The binder covered a mixed surface on endoribonuclease YbeY from Mycoplasmopsis synoviae: an exposed strand edge, neighbouring patches of aromatic and other nonpolar side chains, and a scattering of acidic groups. It was a 63-residue minibinder that laid its sheet across this surface and paired its last strand with the target's own. All structures and binding outcomes described here came from computation, not from experiment.

Target sequence: MVKNTNLINISTYKNDVIYFEKEMHEILNNFAKYFKINKQIILDVSIVSSYTSRKLNFEYRQKDKTTDILSFGYDDFDLYDKMPFLNLGELVICNNKIKKQAIIFNHSIKREFLYLFTHGLVHLYGYDHQSEKEKKEMDFIVDSIFNPLKITRND

Starting binder: NIYEAIKKRAYENLDKLRLLKSQKLIADGKTYILDVVHFEGFEVYKVTVGNDIEFFVFKAREV

Predicted structure:
């Protein structure tokens, strides 16, 4: 059966234009190849203000601070077996934090956004970085998905 | 566990779900209604196909 094109549903705060839809789709395709996902993937991405980021972080995680990216993902992957598609969940991205981080780390905004987006996808799939072992495993997976795009800190 | 308890209570309290987003997806000749709702401090996906409803509880994580 021919796989339907993956869906990335992007919503933005005040028509924020800092997102990279072509590259986001390339990363999602690499993610699907890495994990051997043959189903159509559905992903929600919300580009939000610092206020909304802080509000959501407080409401859902009890952390009263802005964060660069929140993920809303499944706790159990067995639920995917019954559907003809994979609803991966939602990434909530605060571009104001990404802009600040790009300056601090001396990366382009494009590189910072897409690297964190890649991290977000792997997080949605159930990976975490609470231990040193988990962090190394997650970093390896993220690099394997991201590096083929060849996006450097100067892009 | 808490996620299974949330699913059960969501099913028993459909009138208390606060809709955040809704979309339709057609797959394999069926129409799926994919709702994201807020319920009891969680973000919950409510998937509807015909008369069948299934809930998936999302966990919020800092990336």

Each mutant was built from, and compared with, the parent sequence, meaning the best design up to that point.

## Mutant 1: positions 27 and 38

Swapping alanine 27 to serine and histidine 38 to tyrosine gave a mutant predicted to bind far more weakly. In the parent sequence, Ala27 rested on target Pro84, while His38 lay against target Glu59 and Tyr60 and hydrogen-bonded to the latter. The mutant could not be placed reliably on the target, so added polarity at 27 and added bulk at 38 both remained possible causes.

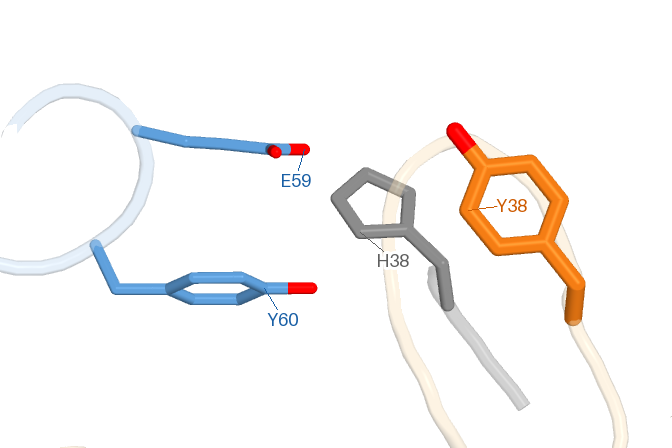
Histidine 38 to tyrosine beside target Glu59 and Tyr60, with the old side chain gray, the new one orange and target residues blue. The close-ups each come from a single predicted structure, whose polar contacts are dashed; only those that persist from model to model count as bonds in the text.

## Mutant 2: positions 41, 59 and 61

Glycine 41 to leucine, lysine 59 to glutamine and arginine 61 to histidine together underperformed in silico. Binder positions 59 and 61, on the last strand, kept their backbone hydrogen bonds to target Gly73 and Ser71, and loop residue Leu41 only grazed the surface. Position 61 exchanged a salt bridge with target Asp75 for contact with target His123, but no single swap could be blamed.

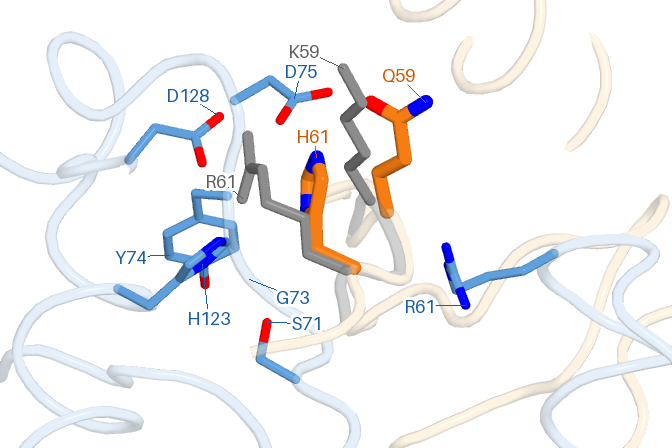
Arginine 61 to histidine and lysine 59 to glutamine near target Ser71, Gly73, Asp75 and His123.

## Mutant 3: positions 36 and 56

With valine 36 to asparagine and phenylalanine 56 to methionine, predicted binding was about unchanged, and the parent sequence stayed. Binder position 36 remained marginal. On the fourth strand, Met56 kept the ring's contacts with target Tyr74 and Leu79 but missed Met83, suggesting that a flexible nonpolar chain could do much of the same work.

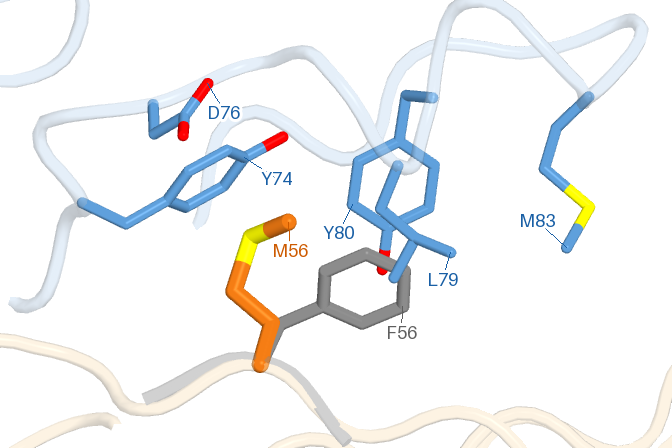
Phenylalanine 56 to methionine among target Tyr74, Leu79 and Met83.

## Mutant 4: positions 42, 58 and 63

The combination of phenylalanine 42 to isoleucine, phenylalanine 58 to aspartate and valine 63 to lysine was far inferior by the score. No trustworthy bound arrangement emerged. Binder Phe42 had been peripheral, but Phe58 had covered target Phe72, Gly73, Tyr74 and Gly89, and Val63 had nestled against target Ile69, His119, Gly120 and His123. Placing charges in these packed sites was plausibly costly.

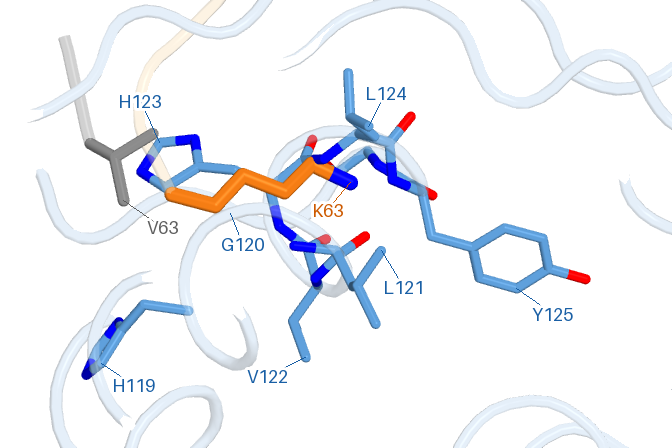
Valine 63 to lysine, overlaid on the parent sequence's pose, near target His119, Gly120 and His123.

## Mutant 5: positions 32 and 56

A mutant carrying tyrosine 32 to proline and phenylalanine 56 to leucine was expected to be a much weaker binder. Its position on the target was too uncertain to read. Proline removed the ring that had lain on target Pro84 and Phe85 and, lacking an amide hydrogen, may have disturbed the binder's second strand. The effect of the smaller Leu56 could not be separated.

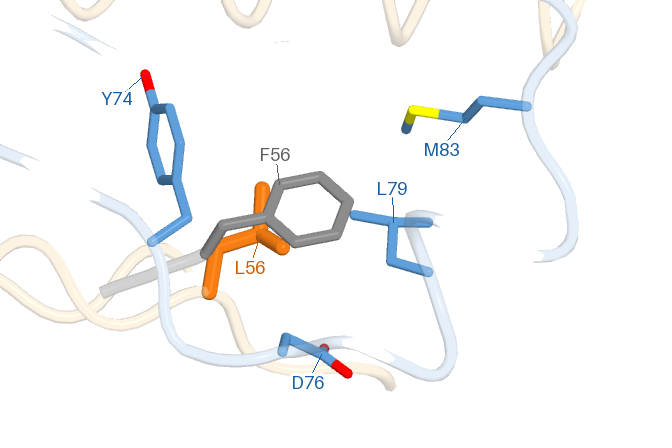
Phenylalanine 56 to leucine with target Tyr74, Leu79 and Met83.

## Mutant 6: positions 58 and 61

Phenylalanine 58 to leucine, paired with arginine 61 to glutamate, outperformed the parent sequence in silico, and both swaps were carried forward. Binder Leu58 still covered target Phe72, Gly73 and Tyr74, while binder Tyr45 took over the contact with target Gly89 and moved a hydrogen bond there from Asn87. Binder Glu61 gave up the salt bridge to target Asp75 but kept the strand pairing and hydrogen-bonded to target His123. That bond, the repacking or both may have helped.

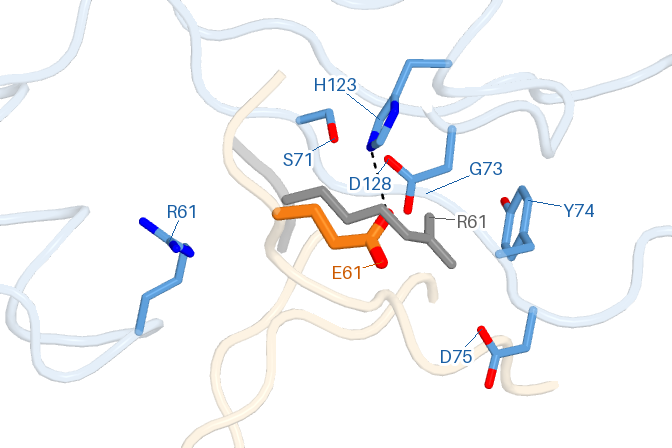
Arginine 61 to glutamate near target Ser71, Asp75 and His123.

## Mutant 7: positions 32 and 38

Changing tyrosine 32 to alanine and histidine 38 to serine led to much weaker predicted binding. Binder Ala32 reached target Phe85 but no longer Met83 or Pro84, and binder Phe56 also lost Met83. Ser38 preserved the hydrogen bond to target Tyr60 without the packing around it. The broad surfaces of one or both rings apparently mattered.

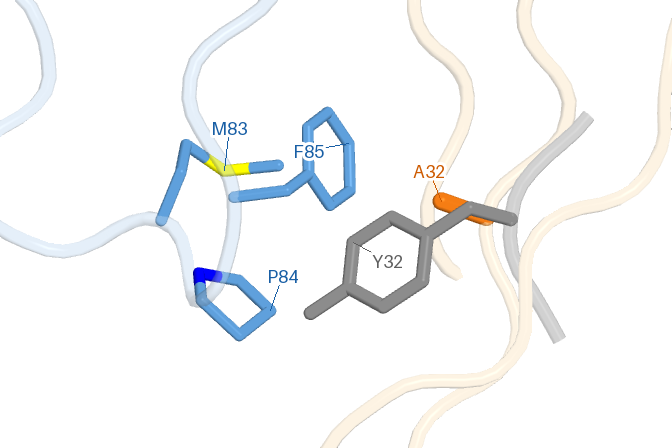
Tyrosine 32 to alanine against target Met83, Pro84 and Phe85.

## Mutant 8: positions 32 and 61

Tyrosine 32 to tryptophan with glutamate 61 to serine came out level by the score and was not adopted. Binder Trp32 covered the same target residues as tyrosine. Ser61 lost touch with target His123 but held the backbone pairing with target Ser71, hinting that the His123 bond was dispensable, unless tryptophan compensated.

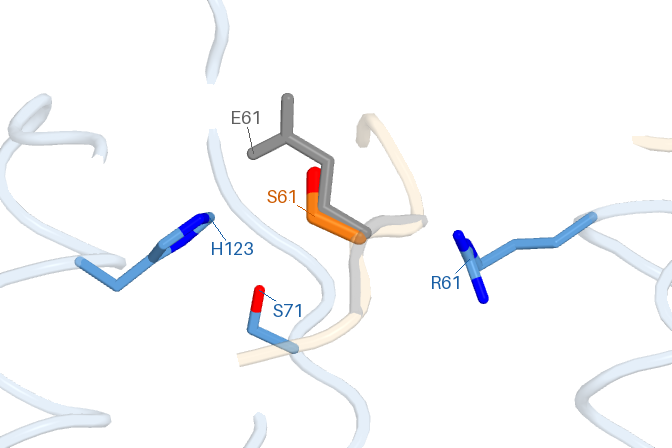
Glutamate 61 to serine beside target Arg61, Ser71 and His123.

## Mutant 9: positions 27 and 43

The mutant with alanine 27 to valine and glutamate 43 to glutamine was predicted to bind more tightly and became the parent sequence. Binder Gln43, on the third strand, still lay on target Tyr60 and Phe72, but no longer held a negative charge near target Glu90. Val27 offered target Pro84 a larger nonpolar group. Either change could explain the gain, which came despite lost contacts from binder Lys21 to target Ser46 and binder His38 to target Glu59. Binder Tyr45 shifted its hydrogen bond back from target Gly89 to Asn87.

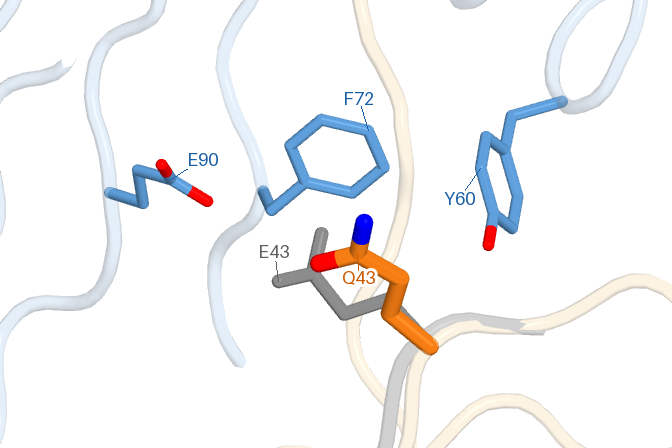
Glutamate 43 to glutamine with target Tyr60, Phe72 and Glu90.

## Mutant 10: positions 3 and 60

Tyrosine 3 to alanine plus alanine 60 to glutamate underperformed by a wide margin in silico. The binder's helix lost its contact from Tyr3 to target Asp75. Binder Glu60 stayed against target Tyr60 and Phe72 but lost target Arg61 instead of pairing with it, perhaps leaving a charge poorly solvated among rings. The salt bridge from binder Arg18 to target Glu59 also vanished.

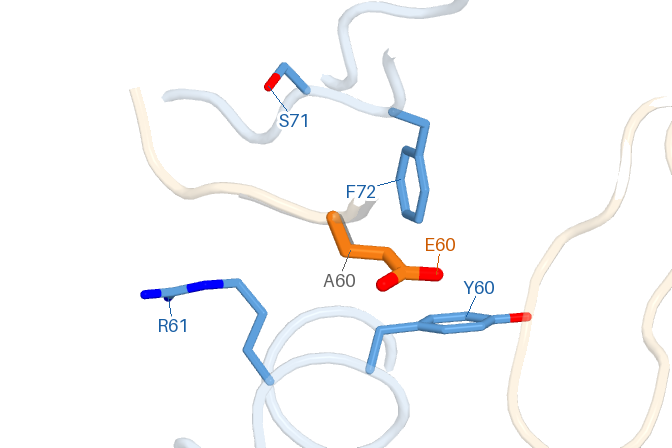
Alanine 60 to glutamate among target Tyr60, Arg61 and Phe72.

## Mutant 11: positions 21 and 34

After the swaps lysine 21 to glycine and leucine 34 to valine, the design was expected to be a weaker binder. Binder Val34 still met target Phe85, but Gly21 abandoned the salt bridges to target Asp44 and Glu90. That loss, or glycine's loosening of the first strand, seemed the likeliest cause, and new contacts with target Asn4 and Met83 did not offset it.

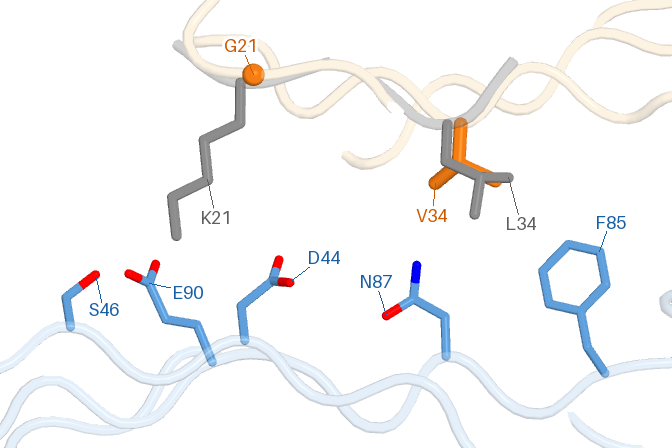
Leucine 34 to valine and lysine 21 to glycine near target Asp44, Phe85 and Glu90.

## Mutant 12: positions 18, 28 and 45

Arginine 18 to lysine, aspartate 28 to glutamate and tyrosine 45 to arginine left predicted binding much as before, and none was kept. Binder Lys18 lost the salt bridge to target Glu59, while Arg45 formed one with target Asp44 and still engaged Tyr74 and Asn87. Loss and gain may have cancelled. Binder position 28 made no lasting contact in either form.

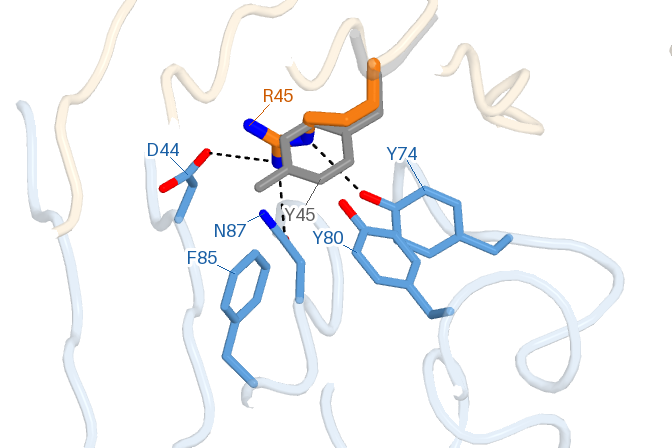
Tyrosine 45 to arginine beside target Asp44, Tyr74 and Asn87.

## Mutant 13: positions 41 and 54

Glycine 41 to leucine and glutamate 54 to histidine roughly matched the parent sequence in silico without replacing it. Binder Leu41 merely brushed target Tyr60, as glycine had. His54 settled onto target Met83, but the added contact brought no evident benefit.

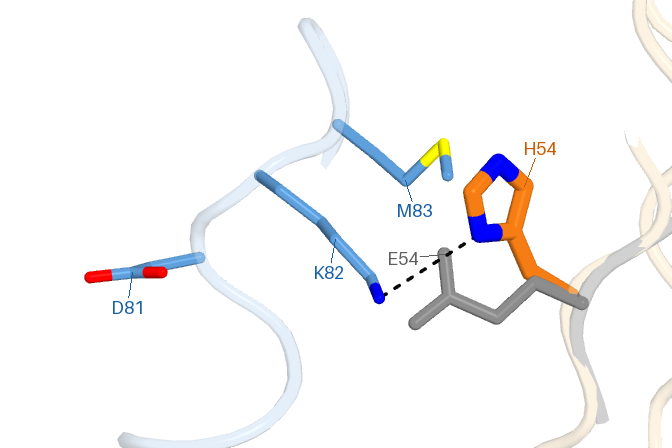
Glutamate 54 to histidine near target Asp81, Lys82 and Met83.

## Mutant 14: positions 18 and 62

Swapping arginine 18 to tyrosine and glutamate 62 to lysine made little difference by the score, so the parent sequence stood. Binder Lys62 turned a repulsion from target Asp68 into a salt bridge, but surrendered glutamate's links to target Arg61 and Thr67. Tyr18 lost the bridge to target Glu59. These exposed charge pairs may have balanced, or each counted for little.

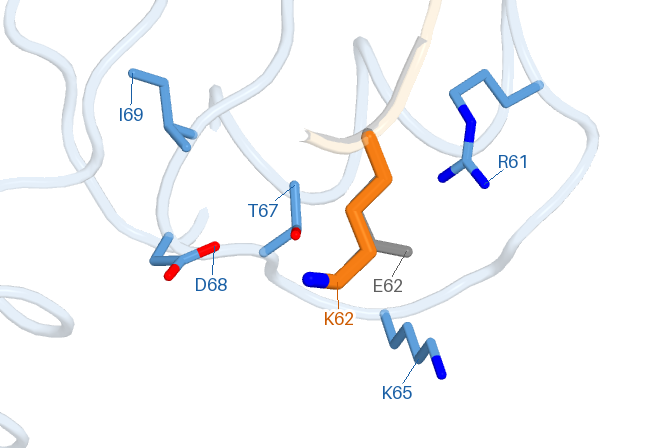
Glutamate 62 to lysine with target Arg61, Thr67 and Asp68.

## Mutant 15: positions 45, 47 and 54

Together, tyrosine 45 to valine, valine 47 to isoleucine and glutamate 54 to aspartate were superior by the score, and all entered the parent sequence. On the third strand, Val45 kept target Tyr74 while releasing Asn87, and the longer Ile47 reached target Phe85 as well as Met83. Binder Asp54 stayed marginal, and His38 regained target Glu59. Better nonpolar fit was a plausible explanation, though no swap was tested alone.

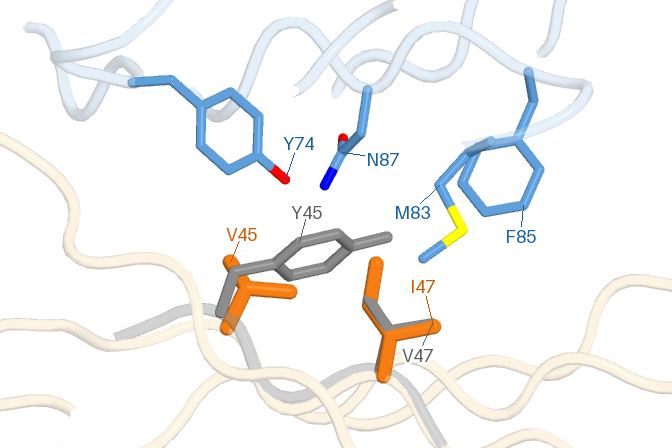
Tyrosine 45 to valine and valine 47 to isoleucine against target Tyr74, Met83, Phe85 and Asn87.

## Mutant 16: positions 15, 26 and 34

A mutant with aspartate 15 to glutamate, isoleucine 26 to glutamate and leucine 34 to isoleucine was predicted to bind about equally and was set aside. Binder positions 15 and 26 had little or no contact with the target, and Ile34 met target Phe85 as its isomer had.

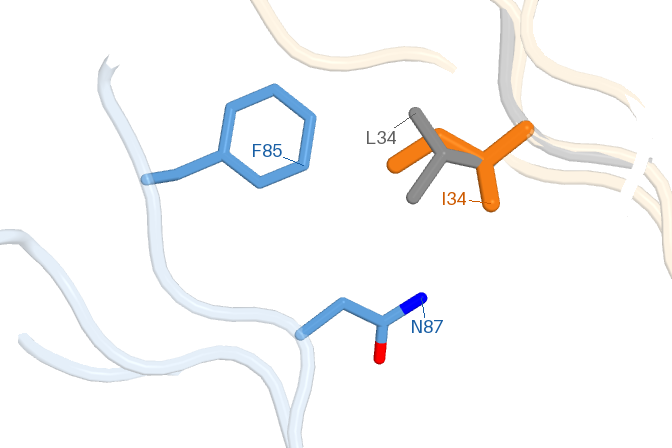
Leucine 34 to isoleucine beside target Phe85 and Asn87.

## What the surface favored

The best design was mutant 15, which included the swaps of mutants 6 and 9 and was expected to be a far stronger binder than the start, with a confidently modelled interface.

Final binder: NIYEAIKKRAYENLDKLRLLKSQKLIVDGKTYILDVVHFEGFQVVKITVGNDIDFFVLKAEEV

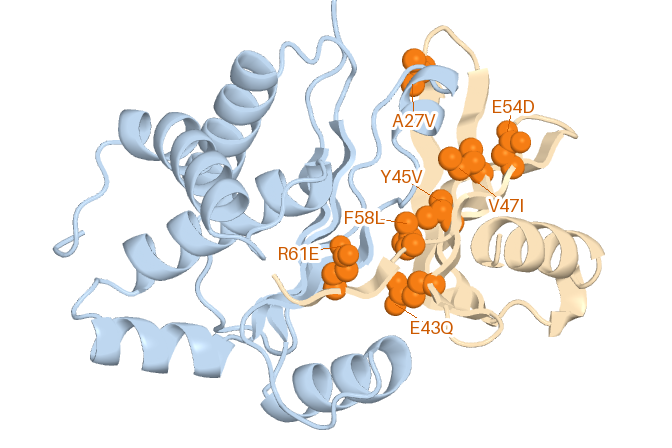
The whole final complex, with the target pale blue, the binder pale orange and side chains that differ from the start as orange spheres.

The predictions favored a binder that paired its backbone at positions 59, 61 and 63 with target Gly73, Ser71 and Ile69, and surrounded that seam with nonpolar packing. Binder Val45, Phe56 and Leu58 gathered around target Tyr74, small Ala60 fitted against target Tyr60 and Phe72, and Val63 lay by the target helix bearing His119 and His123. The target patch from Met83 to Phe85 suited an aromatic ring at binder position 32, supported by aliphatic side chains at 25, 27, 34 and 47. Among polar residues, the preferred design held histidine at 38 against target Tyr60, lysine at 21 facing target Asp44 and Glu90, and neutral glutamine at 43.

Because swaps came in groups, the warnings were inferences. The predictions argued against charges at binder positions 58, 60 and 63, an acid near target Glu90, proline or glycine in the contacting strands, loss of the ring at 32, and replacement of His38. Positions 18, 54 and 62 appeared more forgiving.